The target was NADH dehydrogenase [ubiquinone] 1 alpha subcomplex assembly factor 3 from leotiomyceta.

Target sequence: MASESTLSALNVLADVAGPSTAIDACLPDGFQLDNGMRITDGDGCLLVDGEVFSWRPWEAGKGGGDSRGGMRAMINEKGQWDVNEEVWGVLKLVWPKPDLLILGLGASVYPISPATRRQINLLGIRIEVQDTRNAAAQFNLLATERGVQEVAAALIPVGWKPKP

Starting nanobody, numbered sequentially along the chain: QVQLVESGGGLVQTGDSLRLSCAASGRTFSLPTTGWFRQAPGKERELVAAIISPIYIIYYADFAKGRFTISRDNAKNMLYLRMSSLKPEDTAVYYCAARTRLLLAFAESYFDYWGQGTQVTVSS

Co-folded model of the target and the binder:
Amino acid sequence: MASESTLSALNVLADVAGPSTAIDACLPDGFQLDNGMRITDGDGCLLVDGEVFSWRPWEAGKGGGDSRGGMRAMINEKGQWDVNEEVWGVLKLVWPKPDLLILGLGASVYPISPATRRQINLLGIRIEVQDTRNAAAQFNLLATERGVQEVAAALIPVGWKPKP
Amino acid sequence: QVQLVESGGGLVQTGDSLRLSCAASGRTFSLPTTGWFRQAPGKERELVAAIISPIYIIYYADFAKGRFTISRDNAKNMLYLRMSSLKPEDTAVYYCAARTRLLLAFAESYFDYWGQGTQVTVSS
Repeated sequence: MASESTLSALNVLADVAGPSTAIDACLPDGFQLDNGMRITDGDGCLLVDGEVFSWRPWEAGKGGGDSRGGMRAMINEKGQWDVNEEVWGVLKLVWPKPDLLILGLGASVYPISPATRRQINLLGIRIEVQDTRNAAAQFNLLATERGVQEVAAALIPVGWKPKP
Repeated sequence: QVQLVESGGGLVQTGDSLRLSCAASGRTFSLPTTGWFRQAPGKERELVAAIISPIYIIYYADFAKGRFTISRDNAKNMLYLRMSSLKPEDTAVYYCAARTRLLLAFAESYFDYWGQGTQVTVSS
């Protein structure tokens, strides 16, 4: 059995024949993808190397565990989008890493915390921060032009509301 | 020592919904990756869905996307699989599985703990 290549030995992503997984619709509570998948219940979406994962970054914060109703822990006291570094685990585990992560933060753009930006930059990945609709459109374009191994997306549904 | 026990299988009709449950015991053990596999007669066991709790993602096999939902109740130490829009090809023995290692890999050989399985049969 392979060690460093535990990801390589079984790597579900290594057998992907570059399928075009495009985002058909950004929904208030999730996403519709062109492969027929629908992400629901307020879940986010990670698109990496042609695969799609339901993503729940809010569960890493205190009081997390409820994936419905818009998680409030993702905005810090300075109004910045801020997450625990563990939420980037797929990006830490894949090889090769994408060159670019397109981050969609809901209906509008929020500034991201310096800590969150550093988390991605330390993986050697450039980050583009946008609202989710624009992020999805950019991902669809760039994944088609460059291939699904070069660009990833991490998207929050457009109905997500920051903590009051 | 972790023990996994599935329940909720049975005979249903095409288009029905069904919820499978998996009770985990041995409360001193961590189960960072938990999931469901299925095995149809004459076929190898294949992943249905998995939760990798430490990295906050859920992964679904292609046939499960949009139809099946995996969830976990940490307070009760329960794992669930809600299956909707069932088809005859979903007929299989469904197994709950778990492991303690953090891997982005889903072959059955990477799972250490297994239940005995519960039969799901979907009639036309």

All structures and binding outcomes described here were predicted by computation, and none was measured.

As far as binding the target went, the double mutation Y59S/A107F was predicted to be highly detrimental. In the starting design, which served as the baseline, Tyr59 of the binder's CDR2 hydrogen-bonded to target Glu51 and rested against that residue and Phe53, while Ala107 in CDR3 had no stable contact. The mutant could not be placed reliably on the target. Serine retains a hydroxyl but lacks the reach and ring surface of tyrosine, which may explain the loss, although the added bulk at position 107 could also have contributed.

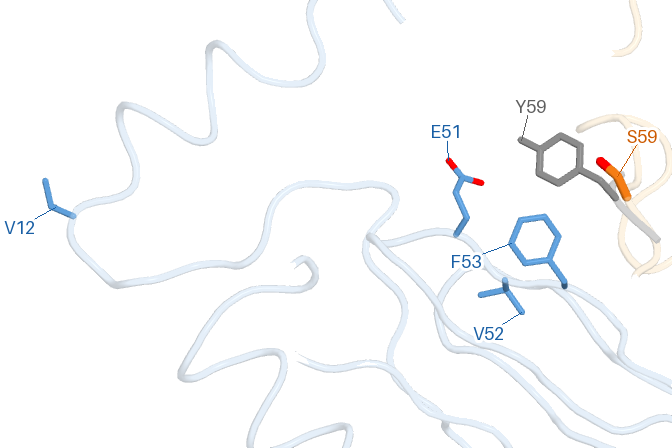
Y59S near target Glu51, Val52 and Phe53, with the old side chain in gray, the new one in orange and target residues in blue. These views use one predicted model apiece and draw its polar contacts as dashes; the discussion ignores those that don't recur across predictions.

With L104V and A105F introduced, the binder was predicted to bind much more loosely. Binder Leu104, in CDR3, had lain against Val90 and Leu93 on a target helix, and its neighbor Ala105 only grazed target Leu10. No dependable bound structure emerged. Shortening one side chain while enlarging the next may have spoiled the fit of the loop.

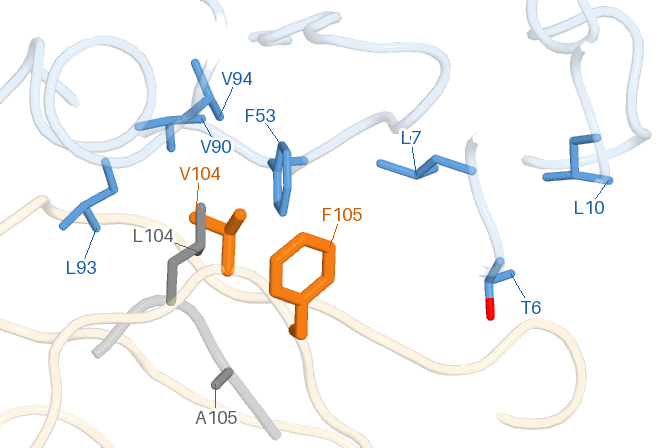
L104V and A105F with target Leu10, Phe53, Val90 and Leu93.

Relative to the baseline, Y59V with L104F made the predicted interaction far weaker. The binding mode became uncertain. Valine at binder position 59 could not have supplied the hydrogen bond to target Glu51, and a rigid phenyl ring at 104 may have fitted target Val90 and Leu93 less well than leucine. Either mutation could have been responsible.

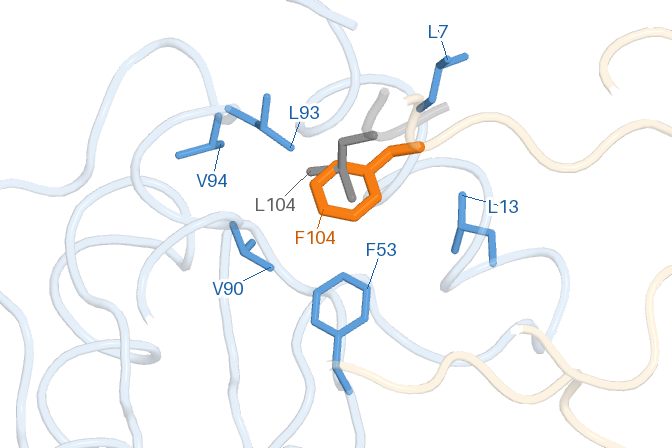
L104F with target Phe53, Val90, Leu93 and Val94.

For the single mutant L104V, the predicted affinity declined. Binder Val104 still touched target Leu93 and now met Phe53, but it lost the contact that leucine had made with Val90. Because both side chains are nonpolar, the result suggested that length and shape mattered on this hydrophobic patch. The decline was milder than for L104V/A105F, implying that Phe105 had added a penalty in that background.

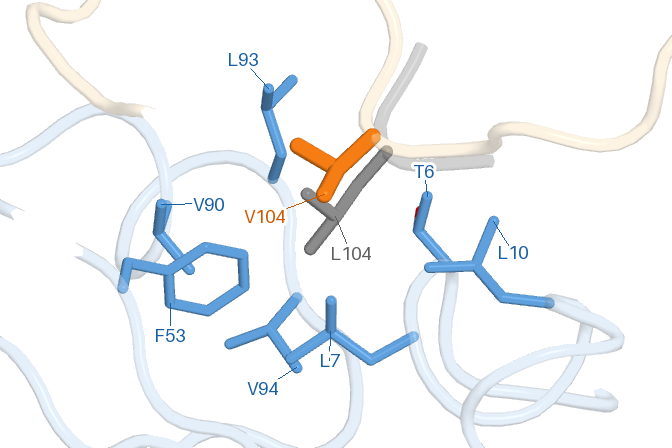
L104V with target Phe53, Val90 and Leu93.

The pair I55D/I58L was computed to be strongly unfavorable for binding. In the baseline, binder Ile55 covered Gly89 of a target helix. Binder Ile58 formed a main-chain hydrogen bond with Ser54 on a target strand and leaned against target Arg56. The mutant had no well-defined position on the target. Aspartate put a negative charge where a nonpolar group had been, not far from target Glu86, and so seemed the likelier cause, but the two mutations were not separated.

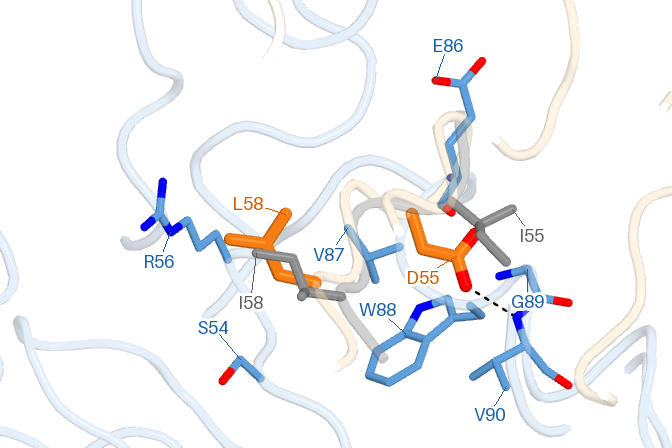
I55D and I58L with target Ser54, Arg56, Glu86 and Gly89.

In terms of predicted binding, I58V combined with Y59H was severely detrimental. Neither the main-chain bond from binder position 58 to target Ser54 nor the contacts of position 59 with target Glu51 and Phe53 could be assessed, as the modelled complex was unreliable. Histidine is aromatic and can donate a hydrogen bond, but it is shorter than tyrosine and may not have spanned the same distance. A cost from the smaller Val58 was also possible.

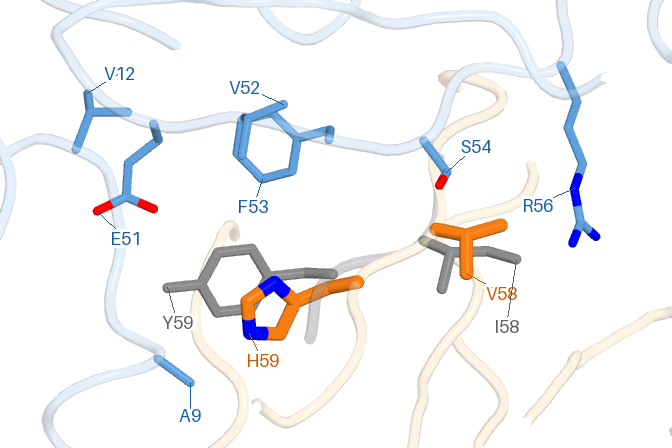
Y59H and I58V with target Glu51, Phe53, Ser54 and Arg56.

Once I58N was introduced, the binder was predicted to hold the target more tightly. Binder Asn58 kept the main-chain bond to target Ser54 and replaced the isoleucine's simple packing against target Arg56 with a hydrogen bond. An amide oxygen is a good acceptor for arginine, so the gain probably came from matching a polar side chain to a polar partner. This mutant became the baseline.

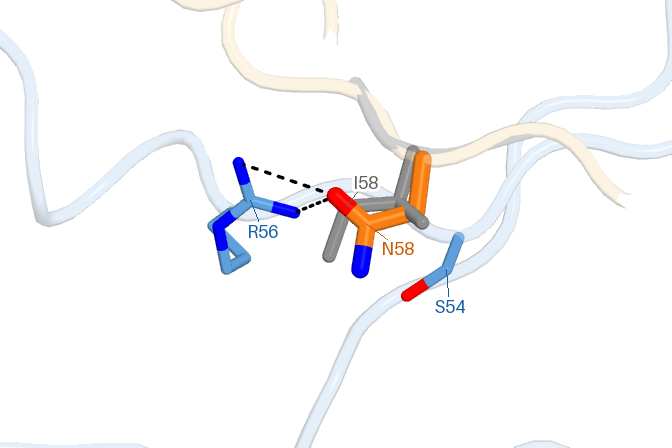
I58N with target Ser54 and Arg56.

Compared with that baseline, N58Y with Y59L made the computed interaction much weaker. The mutations removed both the binder amide that had bonded to target Arg56 and the tyrosine that had bonded to target Glu51, and no credible docking arrangement remained. Leucine could in principle have covered target Phe53, but its side chain cannot form hydrogen bonds. The loss of either polar link, or the bulk of Tyr58, might have accounted for the result.

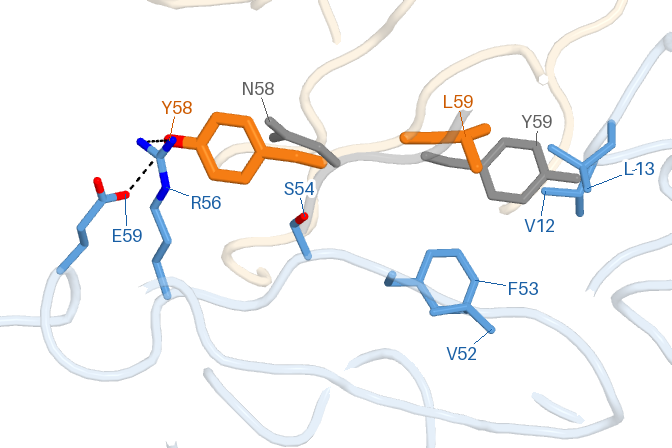
N58Y and Y59L with target Phe53, Ser54 and Arg56.

For the L104E mutant, the modelled affinity fell steeply. In the baseline, binder Leu104 sat against target Leu7, Val90 and Leu93, all of them nonpolar. With glutamate there, the placement of the binder became uncertain. Burying a carboxylate among hydrocarbon side chains strips it of water without supplying a partner, which plausibly explained why this mutation cost more than L104V had.

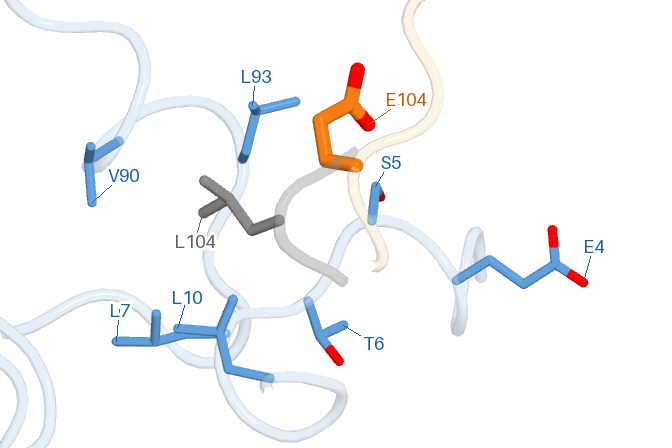
L104E laid onto the earlier design's pose, with target Leu7, Val90 and Leu93.

The mutation L102P was predicted to be very unfavorable. Binder Leu102, in CDR3, had only brushed target Leu93, yet the mutant yielded no trustworthy complex. So faint a contact did not explain the size of the effect. Proline restricts the backbone and lacks an amide hydrogen, and it may have distorted the loop that presented Leu104.

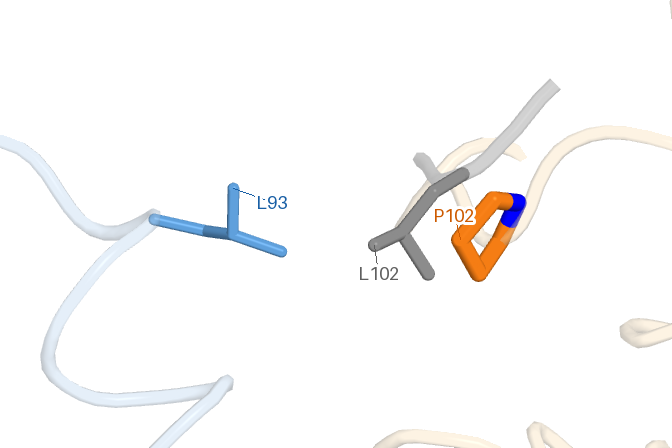
L102P with target Leu93.

As far as predicted binding was concerned, Y56F together with I57V was beneficial. Binder Phe56 preserved the tyrosine's main-chain bond to target Arg56 and its contacts with the helical target residues Glu59, Ala60, Glu86 and Val87, so the hydroxyl appeared dispensable. Binder Val57 kept the isoleucine's contacts with target Phe53 and Val90 and added one with Trp55. In CDR3, Leu102 settled against target Leu93, while Phe106 lost a contact with target Leu10. The slightly smaller side chains may have let CDR2 seat more closely, though neither could be credited alone. Both were carried into the new baseline.

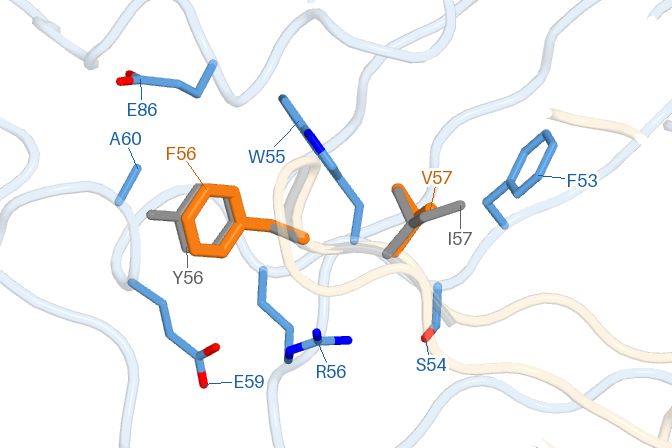
Y56F and I57V with target Phe53, Trp55, Arg56, Glu59, Ala60 and Glu86.

With F56I in place, the binder was expected to bind far more loosely. The ring of binder Phe56 had lain against target Glu59, Ala60, Glu86 and Val87, whereas the isoleucine mutant could not be positioned with any certainty. Since tyrosine and phenylalanine had both made these contacts, the site probably required a broad, flat ring, for which a branched aliphatic group was a poor substitute.

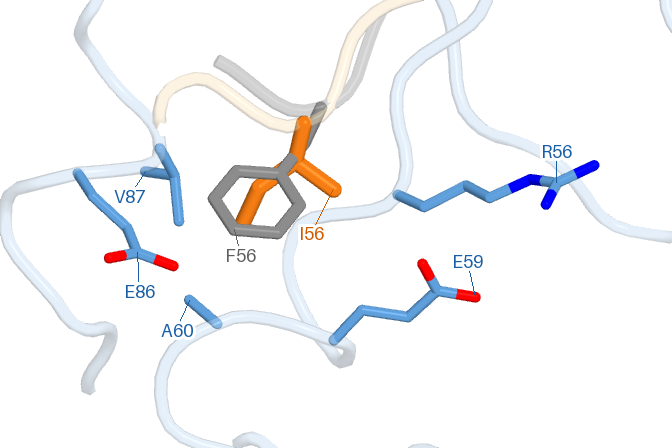
F56I with target Arg56, Glu59, Ala60, Glu86 and Val87.

Relative to the baseline, P54S with L103T made the predicted interaction stronger. Binder position 54, in CDR2, made only marginal contact with target Glu86 as either proline or serine, and position 103, in CDR3, had no persistent contact before or after. The contacts therefore did not explain the gain. Relaxing the CDR2 backbone or replacing a nonpolar side chain that was not used in binding may have helped indirectly. The baseline took on both mutations.

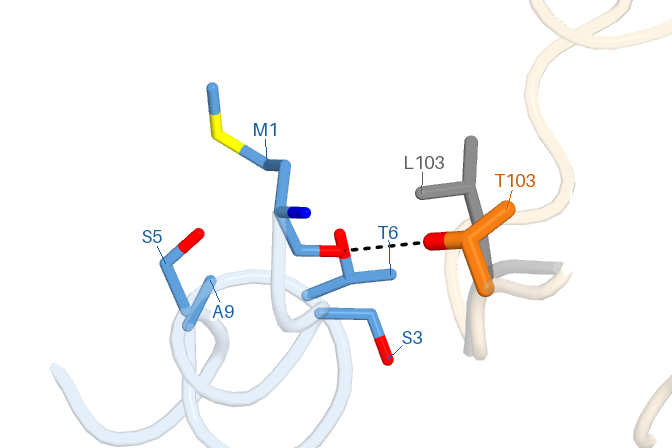
L103T with target Ser3, Ser5, Thr6 and Ala9.

For the I51Q/N58Q mutant, the computed affinity dropped sharply. Binder Gln58 retained the main-chain bond to target Ser54, but its other hydrogen bond now went to Ser54 as well, and the link to target Arg56 disappeared. At binder position 51 in CDR2, glutamine lost the isoleucine's light touch on Arg56. The extra methylene at 58 may have carried the amide out of register with the arginine. Position 51 commonly faces the core of a nanobody, so a polar residue there might also have unsettled the loop.

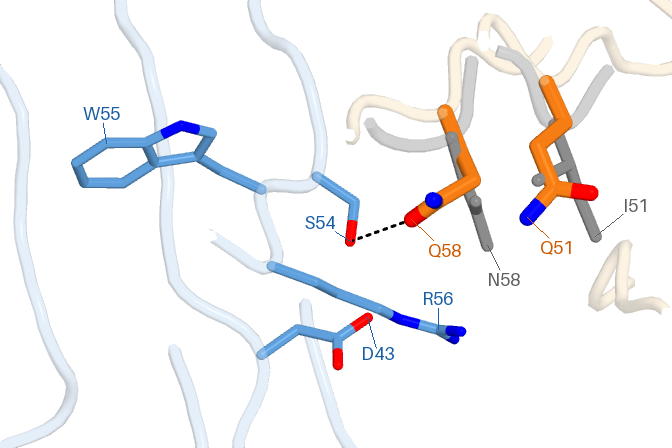
N58Q and I51Q with target Ser54, Trp55 and Arg56.

The combination F56K/L104Y was modelled as strongly unfavorable. The binder adopted a different orientation, in which Lys56 had no lasting contact, despite the target glutamates that had flanked Phe56. Binder Leu104 had occupied the patch formed by target Phe53, Val90, Leu93 and Val94. Tyr104 instead made main-chain bonds with target Ser54 and Val90, hydrogen-bonded to the backbone of Arg56, and lay against Trp55, Arg56 and Val87. It thus took over part of the surface previously held by CDR2, and these new bonds evidently did not compensate for the lost arrangement.

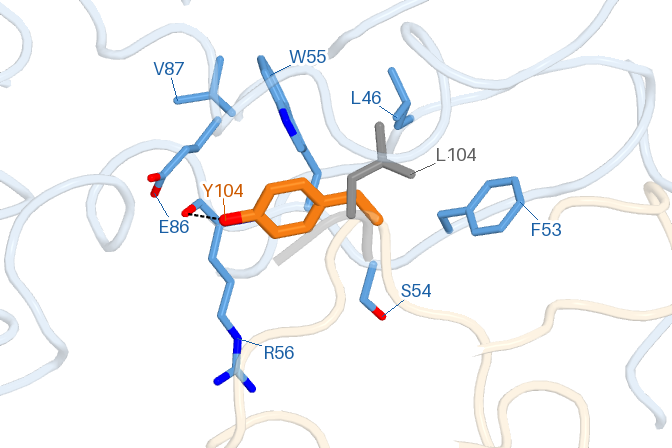
L104Y with target Ser54, Trp55, Arg56 and Val87, the old binder being laid onto the new pose.

With respect to predicted binding, F56Y paired with L104N was highly detrimental. Binder Tyr56 kept the contacts of phenylalanine and added a hydrogen bond to target Glu86. Binder Asn104, however, withdrew from target Phe53, Val90 and Val94 and only skimmed Leu93. Tyrosine at 56 had been compatible with earlier baselines, so the loss of hydrophobic contact at 104 was the more probable cause, although it was not isolated.

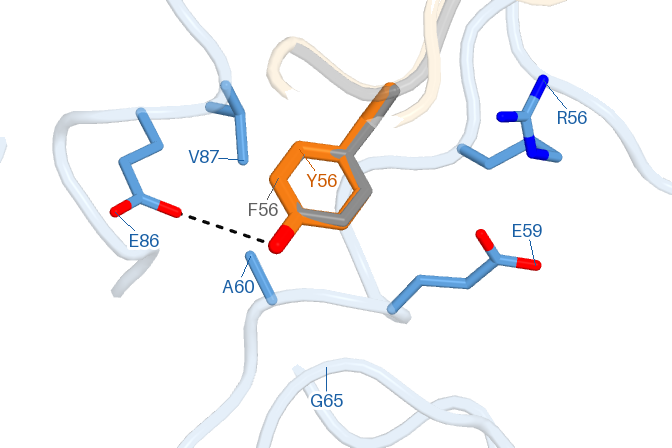
F56Y with target Arg56, Glu59, Ala60, Glu86 and Val87.

Once L104K and A105S were introduced, the binder was predicted to bind much less tightly. It shifted on the target, and Lys104 exchanged the leucine's close fit against target Phe53, Val90, Leu93 and Val94 for glancing contacts with Leu10, Asn11 and Leu93. Binder position 105 made no consistent contact as alanine or serine. Together with L104E, this suggested that the patch accepted neither sign of charge, though an effect of Ser105 could not be excluded.

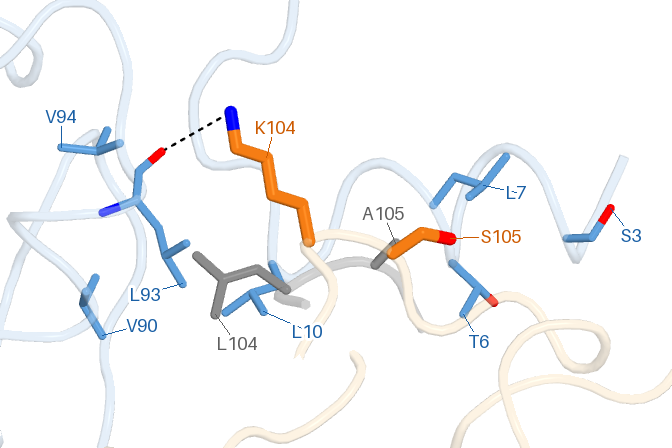
L104K and A105S with target Leu10, Val90, Leu93 and Val94.

The best design overall carried P54S, Y56F, I57V, I58N and L103T. It was predicted to bind far better than the starting nanobody, and its interface was modelled with confidence.

Final sequence: QVQLVESGGGLVQTGDSLRLSCAASGRTFSLPTTGWFRQAPGKERELVAAIISSIFVNYYADFAKGRFTISRDNAKNMLYLRMSSLKPEDTAVYYCAARTRLTLAFAESYFDYWGQGTQVTVSS

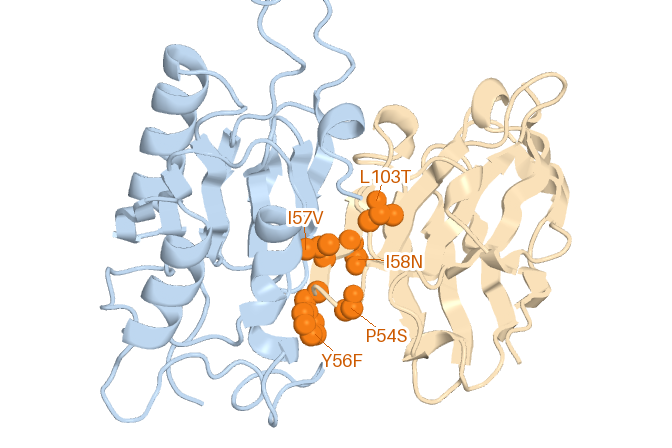
The whole final complex, with the target in pale blue, the binder in pale orange and the side chains that differ from the start as orange spheres.

Overall, the predictions favored a binder whose CDR2 bonded through its main chain to target Ser54 and Arg56, with a hydrophobic anchor from CDR3 alongside. In CDR2, they favored an aromatic ring at 56 against target Glu59, Ala60, Glu86 and Val87, a compact nonpolar residue at 57 against Phe53, Trp55 and Val90, and asparagine at 58 to hydrogen-bond with Arg56. Binder Ile55 covered target Gly89 and Val90, and Tyr59 linked Glu51 with Phe53. Every mutant that replaced either did much worse in the predictions, though always in the presence of a second mutation.

In CDR3, the predictions favored leucine at 104 on the patch of target Phe53, Val90, Leu93 and Val94, with Leu102 beside Leu93. Framework residues Tyr60 and Lys65 contacted target Met37, and Lys65 formed a salt bridge with Glu51. Binder Asp62 lay near that same glutamate, a possible repulsion that went untested. The clearest things to avoid were a shortened or charged side chain at 104, an aliphatic replacement for the ring at 56 and proline at 102. The favored mutations at the interface were modest in size and left the main-chain bonds and hydrophobic anchors in place.